# Mutating a minibinder against a Streptomyces SseB family protein

The target, an SseB family protein or one domain of it: MSGDRPSKDGGTPQGPLSEDVHLTLVGGPEEYGRSPVGPVRYIAYCNPAGAIGYLWMAADGSDNAGCIPSREQGYRAINALGFWIERMREAKARGLTPEQALNWLLDSQVGGMPFPGRVLPRSGGEVESLDTLRAQIKALPEVKEPPYLCTYAYSRRIVESDGRQRLLVPKITDDMRKSTVLAPGKRMIAIDPEYPLFSSVPVPREGIVGDWQIDQDGGFGDFVRNRHYRPTPTAVGMLRAENTVERAVQLRLLGRITEDELLKELRSAQVLVPVEDDGSTPRLRERGPGGRPFLLMYTGARHAPQGGEHCRWMNAAEVAGRMINLDIEIDEGSAACLDIAASKVAVSPFG

The starting minibinder, 86 residues long: MLKKLEKVKSEIIKDIKDGNYNKKKLRKYIKELKKIKEEISESYFDALEIIEDDPMKIGSNLRKIYFGLLKFANKLIDIVIEQMIK

Predicted structure:
């Protein structure tokens, strides 16, 4: 909260009632005019429940701009307002026009969720006058309580008796309990970690891990898994990919892309391949004594032994073609290890 | 509104000290504190109407009073929530 500006002594006698004279704003060049004529353009700043206030500018190029808190958001709007007043004062002090100020705030990711809010893309519009904007804001419905959301942070899988894999039930934290003790009869929804919790775009059903019913004492019922959930690499403990082929391997393992989509990326990729002492012959690994050898490939040095010191960068399709009858293990030893036949990776002249 | 907050604070502290509470009573305090927060915000919005809905005309001292009252209420709510999850 940035409301602690020093009061300016206006030179009038100071008595109990004259202390309220400090409430008069010091006018000057650090404030936009607030008497626009004609249309105004606006953008909204939002918390997770929706718009909590509006930043507006005169559409005619005059030096008029300001902000309006949403009365229907009640105390939430008041909590955030000081921050946004100071942003408008900052813009004026920097010499920005109203249009430059609003563009700056739209582009600059100032603020934060849930406090003091953030300007969201496509949050704005234009209306015939400032009075029209005020009327529209007053007509907005009361803000509904936002859904109770949490981010799924657990990365382990459990193999069920039918061979299917599922994620562990999310851990219930103290922050979650602080929310649910106030919300008997509601649901708390666990969201995949690659999806934002605080967005104007709803999380798609494939990003929802599952939910709990909250009982009358604020306690958690059994976790109900969402059958439409499609885990992301982060949800299953895979590291953030450093290149597109690594990402494609991850997504293929999760069934998020097809084999053809993986192969398109893989066939054009450079991969690290362990080599013999001659520095060029791929070093194969056996599955056991007398076992059929297989080819190793790494999508990056961090996956290769000793950072790839004994590896050579090679085109994946070319090396697979040299070893057409072998299986390949990509990123062996990682959470994203993929097995694939070299014949599938090799480029066939006939299809 | 400060007097209401001080009264609720005193009641909360006494109940916690005496162990004279359950989750239902603690939720009742939170409902009361949220009602006080709505009263504070309504008073602020009423003041805004007087100055033609221009929050930049409201002086820093008056803003500090309203924001301070909201912060006080929020601290009391936090205290009550911590008791509810023990």
């Amino acid at each position: 909260m940035s409301g602690d500006r020093p009061s300016k002594d206006g030179g009038t006698p100071q008595g109990p009632l004259s202390e309220d004279v400090h409430l008069t704003l010091v006018g000057g060049p650090e404030e936009y005019g607030r008497s626009p004529v004609g249309p105004v353009r606006y953008i909204a700043y939002c918390n997770p429940a929706g718009a909590i206030g509006y930043l507006w500018m005169a559409a005619d190029g005059s030096d008029n701009a300001g902000c309006i808190p949403s009365r229907e958001q009640g105390y939430r709007a008041i909590n955030a307002l000081g921050f946004w007043i100071e942003r408008m004062r900052e813009a004026k002090a920097r010499g920005l026009t109203p249009e430059q100020a609003l563009n700056w705030l739209l582009d600059s990711q100032v603020g934060g969720m849930p406090f003091p809010g953030r300007v969201l893309p496509r949050s704005g519009g234009e209306v015939e006058s400032l009075d029209t904007l005020r009327a529209q804001i007053k007509a907005l419905p009361e803000v509904k309580e936002p859904p109770y959301l949490c981010t799924y942070a657990y990365s382990r899988r459990i193999v069920e008796s039918d061979g299917r894999q599922r994620l562990l039930v999310p851990k219930i934290t103290d922050d979650m309990r602080k929310s649910t003790v106030l919300a008997p009869g509601k649901r708390m929804i666990a969201i995949d970690p690659e999806y934002p919790l605080f967005s104007s775009v709803p999380v798609p059903r494939e990003g929802i891990v599952g939910d709990w019913q909250i009982d009358q004492d604020g306690g958690f019922g059994d976790f109900v898994r969402n059958r439409h959930y499609r885990p992301t690499p982060t949800a299953v403990g895979m590291l953030r990919a450093e290149n597109t082929v690594e990402r494609a391997v991850q997504l293929r393992l999760l069934g998020r892309i097809t084999e053809d989509e993986l192969l398109k990326e893989l066939r054009s990729a450079q991969v690290l391949v362990p080599v013999e002492d001659d520095g060029s012959t791929p070093r194969l690994r056996e599955r056991g004594p007398g076992g059929r050898p297989f080819l190793l490939m790494y999508t990056g040095a961090r996956h290769a032994p000793q950072g790839g010191e004994h590896c050579r960068w090679m085109n994946a399709a070319e090396v697979a073609g040299r070893m057409i009858n072998l299986d390949i293990e990509i990123d062996e030893g990682s959470a994203a290890c993929l097995d694939i036949a070299a014949s599938k990776v090799a480029v066939s002249p006939f299809g | 509104m400060l007097k209401k907050l001080e009264k609720v604070k005193s009641e909360i502290i006494k109940d916690i000290k005496d162990g004279n509470y359950n989750k239902k009573k603690l939720r009742k305090y939170i409902k009361e504190l949220k009602k006080i927060k709505e009263e504070i915000s309504e008073s602020y919005f009423d003041a805004l109407e007087i100055i033609e809905d221009d929050p930049m005309k409201i002086g820093s001292n008056l803003r500090k009073i309203y924001f301070g009252l909201l912060k006080f209420a929020n601290k009391l709510i936090d205290i009550v929530i911590e008791q509810m999850i023990k």

The site centres on target Pro69, Tyr75, Ile78 and Leu81, a largely hydrophobic surface covered by binder helices 2 and 3. Target Val181 and Leu182 form a second nonpolar patch, and target Arg34, Arg71, Arg89, Arg134, Lys138 and Lys178 supply a positive rim.

All structures and effects here are computed, not measured by experiment. Each round starts from the best design so far and is compared with it.

## Round 1: p.Lys37Phe, p.Glu52Asp and p.Gly59Val

Let's talk about these three mutations. They badly hurt predicted binding and are dropped. Binder Lys37 originally rests against target Tyr75; in the binder's loop, Glu52 grazes target Arg134 and Gly59 has no stable partner. The variant cannot be placed reliably, so its contacts cannot identify a culprit.

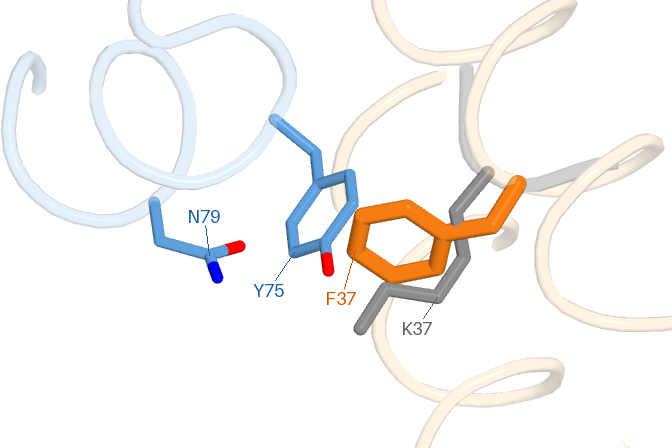
Overlaid on the earlier pose, p.Lys37Phe is shown with the old side chain gray, the new one orange, and target Tyr75 and Asn79 blue. Only one of the repeated predictions is pictured each time, with dashes for its possible hydrogen bonds; the text counts only contacts that most of the models share.

## Round 2: p.Ser60Glu

Think of p.Ser60Glu as a predicted upgrade to binding, and one that is kept. Ser60, on binder helix 3, has no lasting contact, whereas glutamate forms a salt bridge with target Arg89. That pairing plausibly outweighs the like charge of nearby target Glu31. The binder also shifts, bringing its Phe67 against target Leu81 and letting its Asn74 hydrogen-bond to target Asn79.

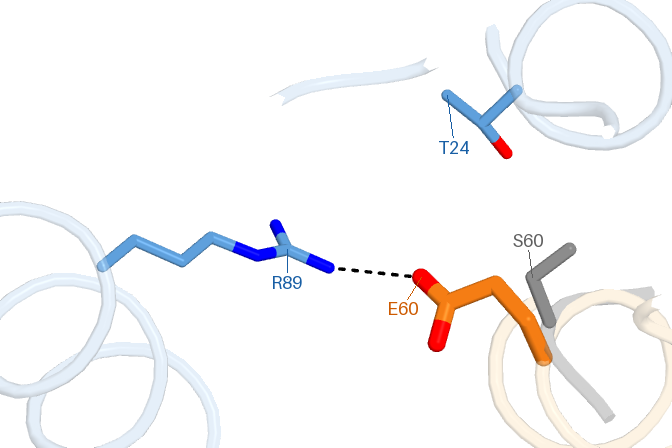
p.Ser60Glu with target Thr24 and Arg89, the old binder overlaid on the new pose.

## Round 3: p.Met56Leu

In the predictions, p.Met56Leu appears to be neutral, so methionine stays. Neither side chain at this binder loop position holds a steady contact here, which may explain why exchanging hydrophobic residues matters little, although the pose moves.

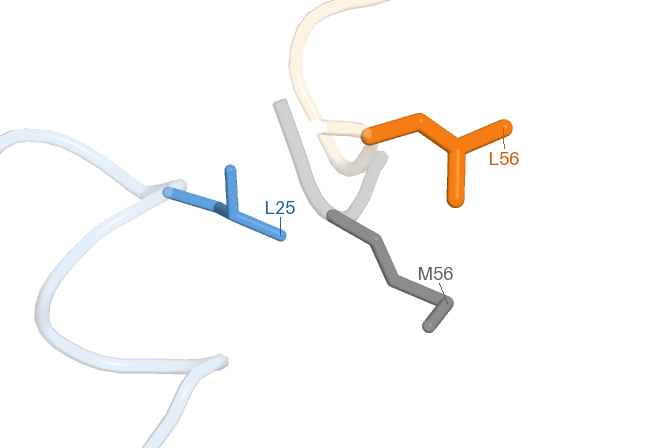
p.Met56Leu with target Leu25.

## Round 4: p.Leu48His, p.Arg63His and p.Lys75Arg

Let's consider this trio. It hurts predicted binding and is discarded. Binder position 48, on helix 2, loses a faint contact with target Ile68. On binder helix 3, His63 trades arginine's packing against target Ile85 for target Leu81 and a hydrogen bond to the target's Ile78 backbone, while binder Arg75 reaches target Pro13. Binder Phe67 slips off target Ile78 and Leu81, a hydrophobic loss that may outweigh the gains.

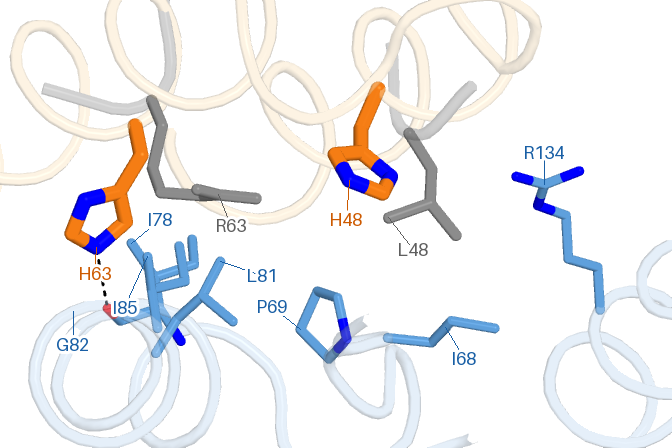
p.Arg63His and p.Leu48His amid target Ile68, Pro69, Ile78, Leu81 and Ile85.

## Round 5: p.Phe45Trp, p.Ile65Leu and p.Phe72Gln

Think of this set as a large downgrade to modelled binding; it is not kept. Phe45, on binder helix 2, normally nestles among target Pro69, Ser70, Arg71, Gly74 and Ile78. The variant has no dependable pose. Tryptophan may be too bulky, but changing binder Ile65 and Phe72, which lack steady target contacts, could also disturb helix 3.

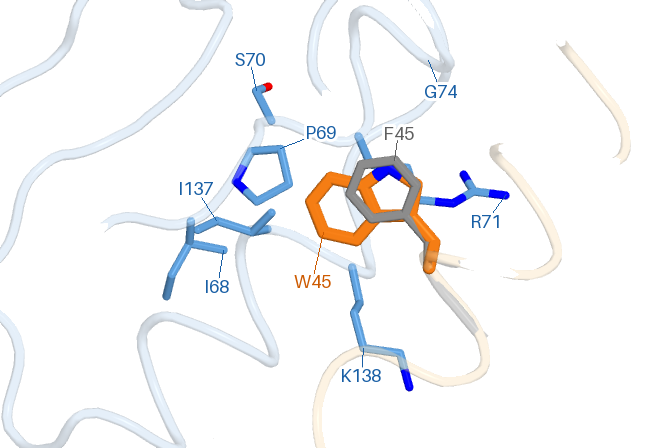
p.Phe45Trp overlaid on the earlier pose, near target Pro69, Ser70, Arg71 and Gly74.

## Round 6: p.Glu52Trp, p.Phe67Ile and p.Phe72Tyr

As modelled, these mutations appear to compromise binding severely, and they are dropped. Binder Trp52 gains packing against target Arg134, and binder position 72 still has no regular partner. Where binder Phe67 covers target Ile78, Leu81 and Gly82, the shorter isoleucine only brushes Ile78. Losing the ring is a plausible cause, though it is not tested alone.

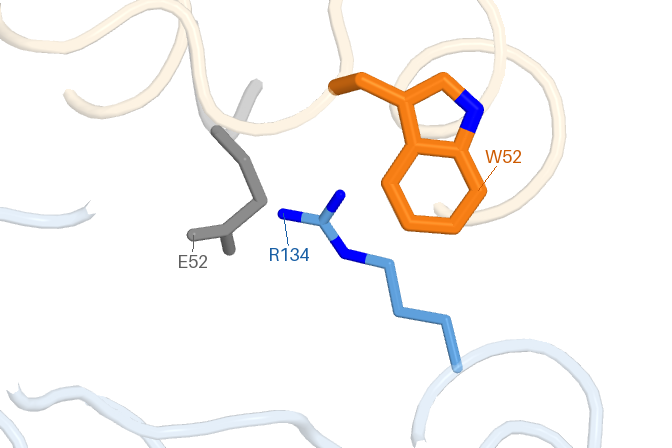
p.Glu52Trp with target Arg134, the old binder overlaid on the new pose.

## Round 7: p.Phe45Ala, p.Ile81Val and p.Met84Ala

Let's talk about three smaller side chains. They greatly weaken predicted binding and are rejected. Binder Phe45 normally occupies the central patch, while on helix 3 binder Ile81 meets target Lys178 and Leu182, and binder Met84 meets target Val181. No trustworthy pose emerges, perhaps because both patches lose nonpolar cover at once.

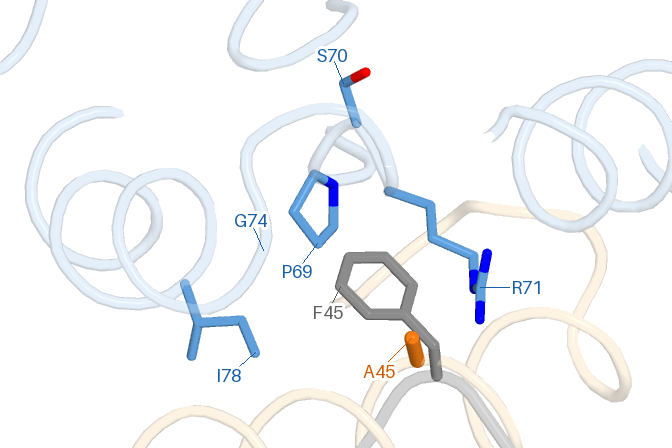
p.Phe45Ala overlaid on the earlier pose, with target Pro69, Ser70, Arg71, Gly74 and Ile78.

## Round 8: p.Arg27His, p.Glu52Tyr and p.Asp53Glu

Think of these as a predicted downgrade to binding, so they are left behind. Arg27, on binder helix 2, makes a salt bridge with target Asp217 and a hydrogen bond to the backbone of target Gln216. Histidine, shorter and mostly uncharged, merely skims target Val181. Binder positions 52 and 53 lose their light contacts, and binder Phe67 leaves target Ile78. Any of these losses could contribute.

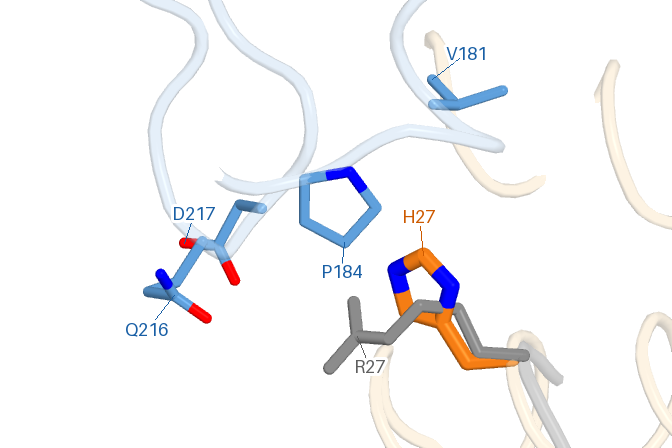
p.Arg27His with target Val181, Pro184, Gln216 and Asp217.

## Round 9: p.Ile85Leu

By computation, p.Ile85Leu appears neutral for binding, and isoleucine remains. Near the end of binder helix 3, isoleucine lightly touches target Arg177 and Lys178, whereas leucine settles against target Arg177 and Val181. The helix tip seems to tolerate either shape.

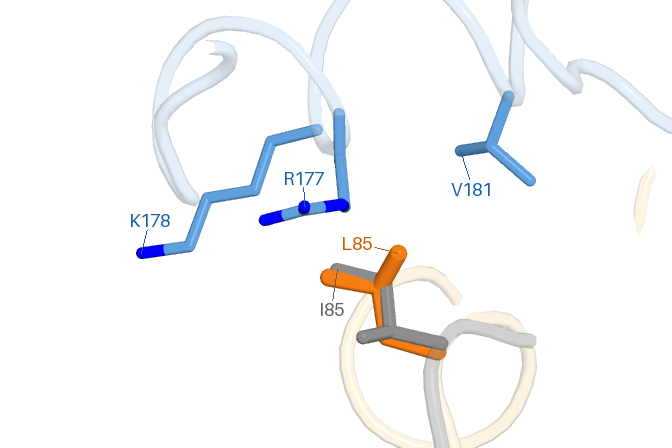
p.Ile85Leu with target Arg177, Lys178 and Val181.

## Round 10: p.Lys34Trp, p.Lys57Ile and p.Lys75Asn

Let's turn to three lysine replacements. They hurt modelled binding and are dropped. Lys34, on binder helix 2, lies against target Leu182 and hydrogen-bonds to its backbone, but tryptophan hardly touches it. Binder positions 57 and 75 lack stable contacts before and after. The pose shifts and binder Glu60 loses its bridge to target Arg89, so lost polar interactions may explain the decline.

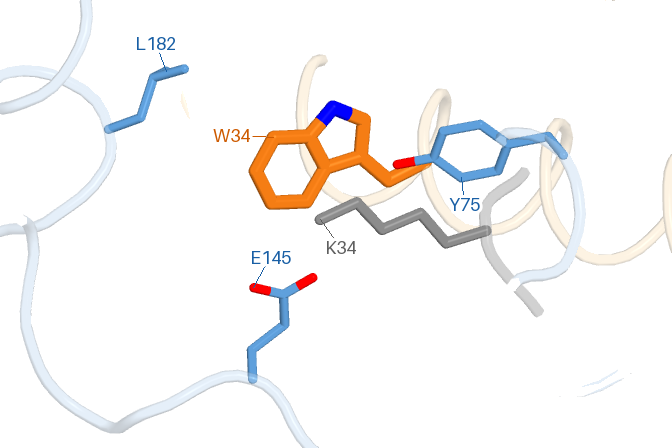
p.Lys34Trp with target Tyr75, Glu145 and Leu182.

## Round 11: p.Lys71Glu

Think of p.Lys71Glu as a downgrade to predicted binding; lysine is retained this round. Neither residue, on binder helix 3, steadily contacts the target. The pose moves, separating binder Lys23 from target Asp217 and binder Arg63 from target Ile85 while other packing forms. The contacts offer no direct explanation.

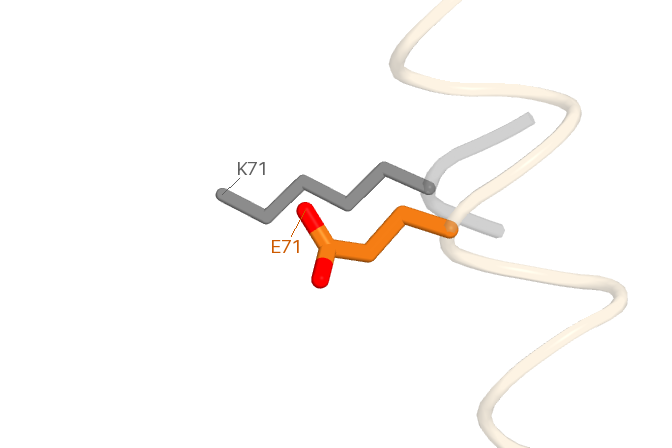
p.Lys71Glu, with no target residue close enough to draw.

## Round 12: p.Ile30Val, p.Lys37Met and p.Tyr44Phe

In the predictions, these helix 2 mutations appear to boost binding, and all are carried forward. Binder Val30 keeps the contact with target Leu182, and binder Met37 the one with target Tyr75. Binder Tyr44 meets only target Ile78, whereas phenylalanine also reaches target Leu81. In the shifted pose, binder Leu48 meets target Pro69 and binder Lys34 meets target Tyr75. Shedding a hydroxyl and a charge may suit this nonpolar surface, but no single mutation can be credited.

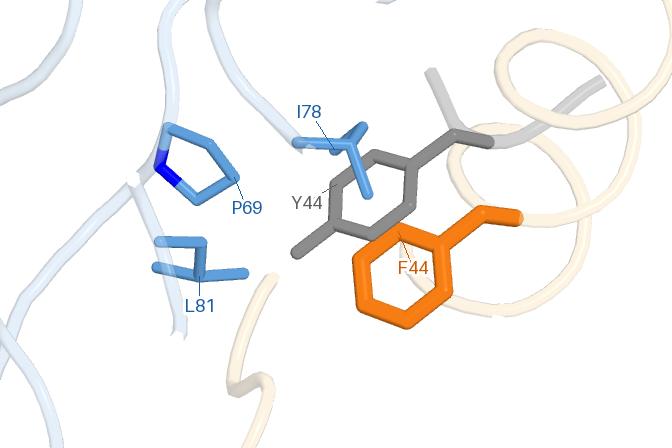
p.Tyr44Phe with target Pro69, Ile78 and Leu81.

## Round 13: p.Asn61Asp, p.Lys64Asn and p.Lys71Glu

Let's talk about these helix 3 mutations. They help predicted binding and are kept. None of the positions has a steady target contact before or after, but binder Asp53 gains a salt bridge with target Arg134. A more negative binder may complement the positive rim. Yet p.Lys71Glu alone is unfavorable in round 11, so charge cannot be the whole story: the accompanying mutations or the changed background presumably matter.

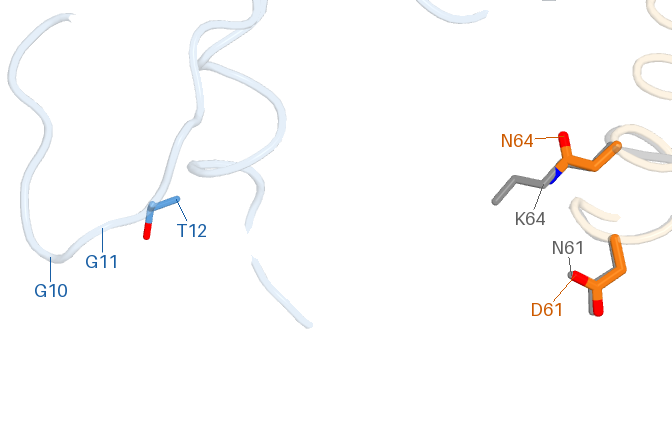
p.Asn61Asp and p.Lys64Asn with target Gly10, Gly11 and Thr12.

## Round 14: p.Met56Leu

Think of p.Met56Leu as neutral for predicted binding again; methionine stays. This time binder Met56 lies against target Glu31, Arg34 and Ile85. Leucine preserves those contacts, suggesting that either side chain can fill the space.

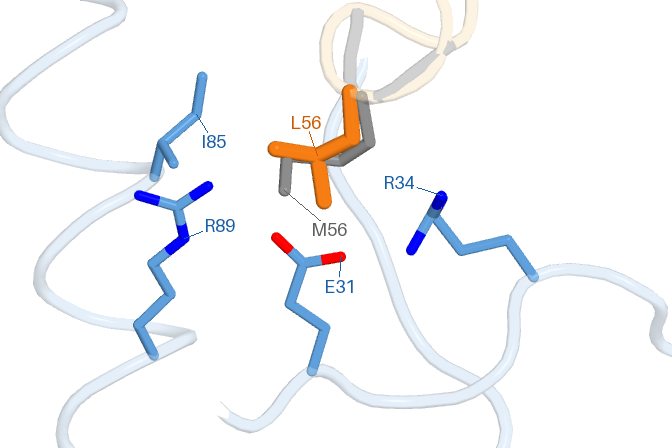
p.Met56Leu with target Glu31, Arg34, Ile85 and Arg89.

## The final design

The best design overall: MLKKLEKVKSEIIKDIKDGNYNKKKLRKYVKELKKIMEEISESFFDALEIIEDDPMKIGEDLRNIYFGLLEFANKLIDIVIEQMIK

It carries p.Ile30Val, p.Lys37Met, p.Tyr44Phe, p.Ser60Glu, p.Asn61Asp, p.Lys64Asn and p.Lys71Glu. Its predicted binding is far better than that of the starting design, and its interface is modelled with confidence.

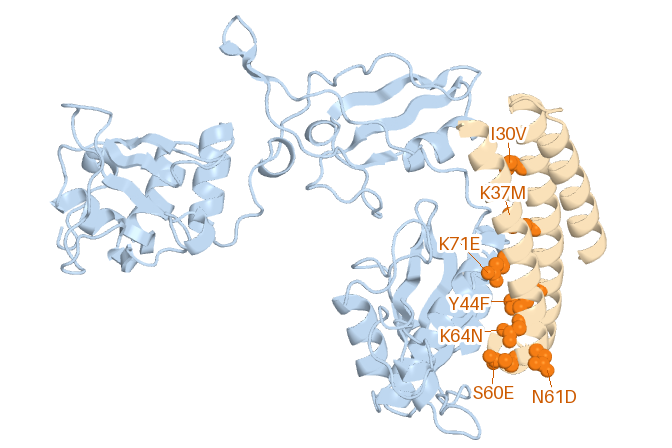
The final complex, with the target pale blue, the binder pale orange and the mutated side chains as orange spheres.

## What this target wants

The predictions favor a hydrophobic centre, with binder Phe44, Phe45 and Phe67 around target Ile78, and binder Met37 against target Tyr75. Nonpolar binder residues at 30, 81, 84 and 85 cover the patch around target Val181 and Leu182. Leucine is tolerated at binder positions 56 and 85.

At the rim, they favor well-placed acids. Binder Glu60, facing target Arg89, is the only improvement shown in isolation. Binder Glu42, Asp46 and Glu49 pair with target Arg71, while binder Asp53, Asp54 and Glu82 pair with target Arg134, Arg34 and Lys178, respectively.

They disfavor combinations that resize binder Phe45, remove or displace its Phe67 ring, or replace its long hydrogen-bond donors Arg27 and Lys34, although each warning rests on grouped mutations. Added negative charge without a partner is not reliably favored and needs checking in each background.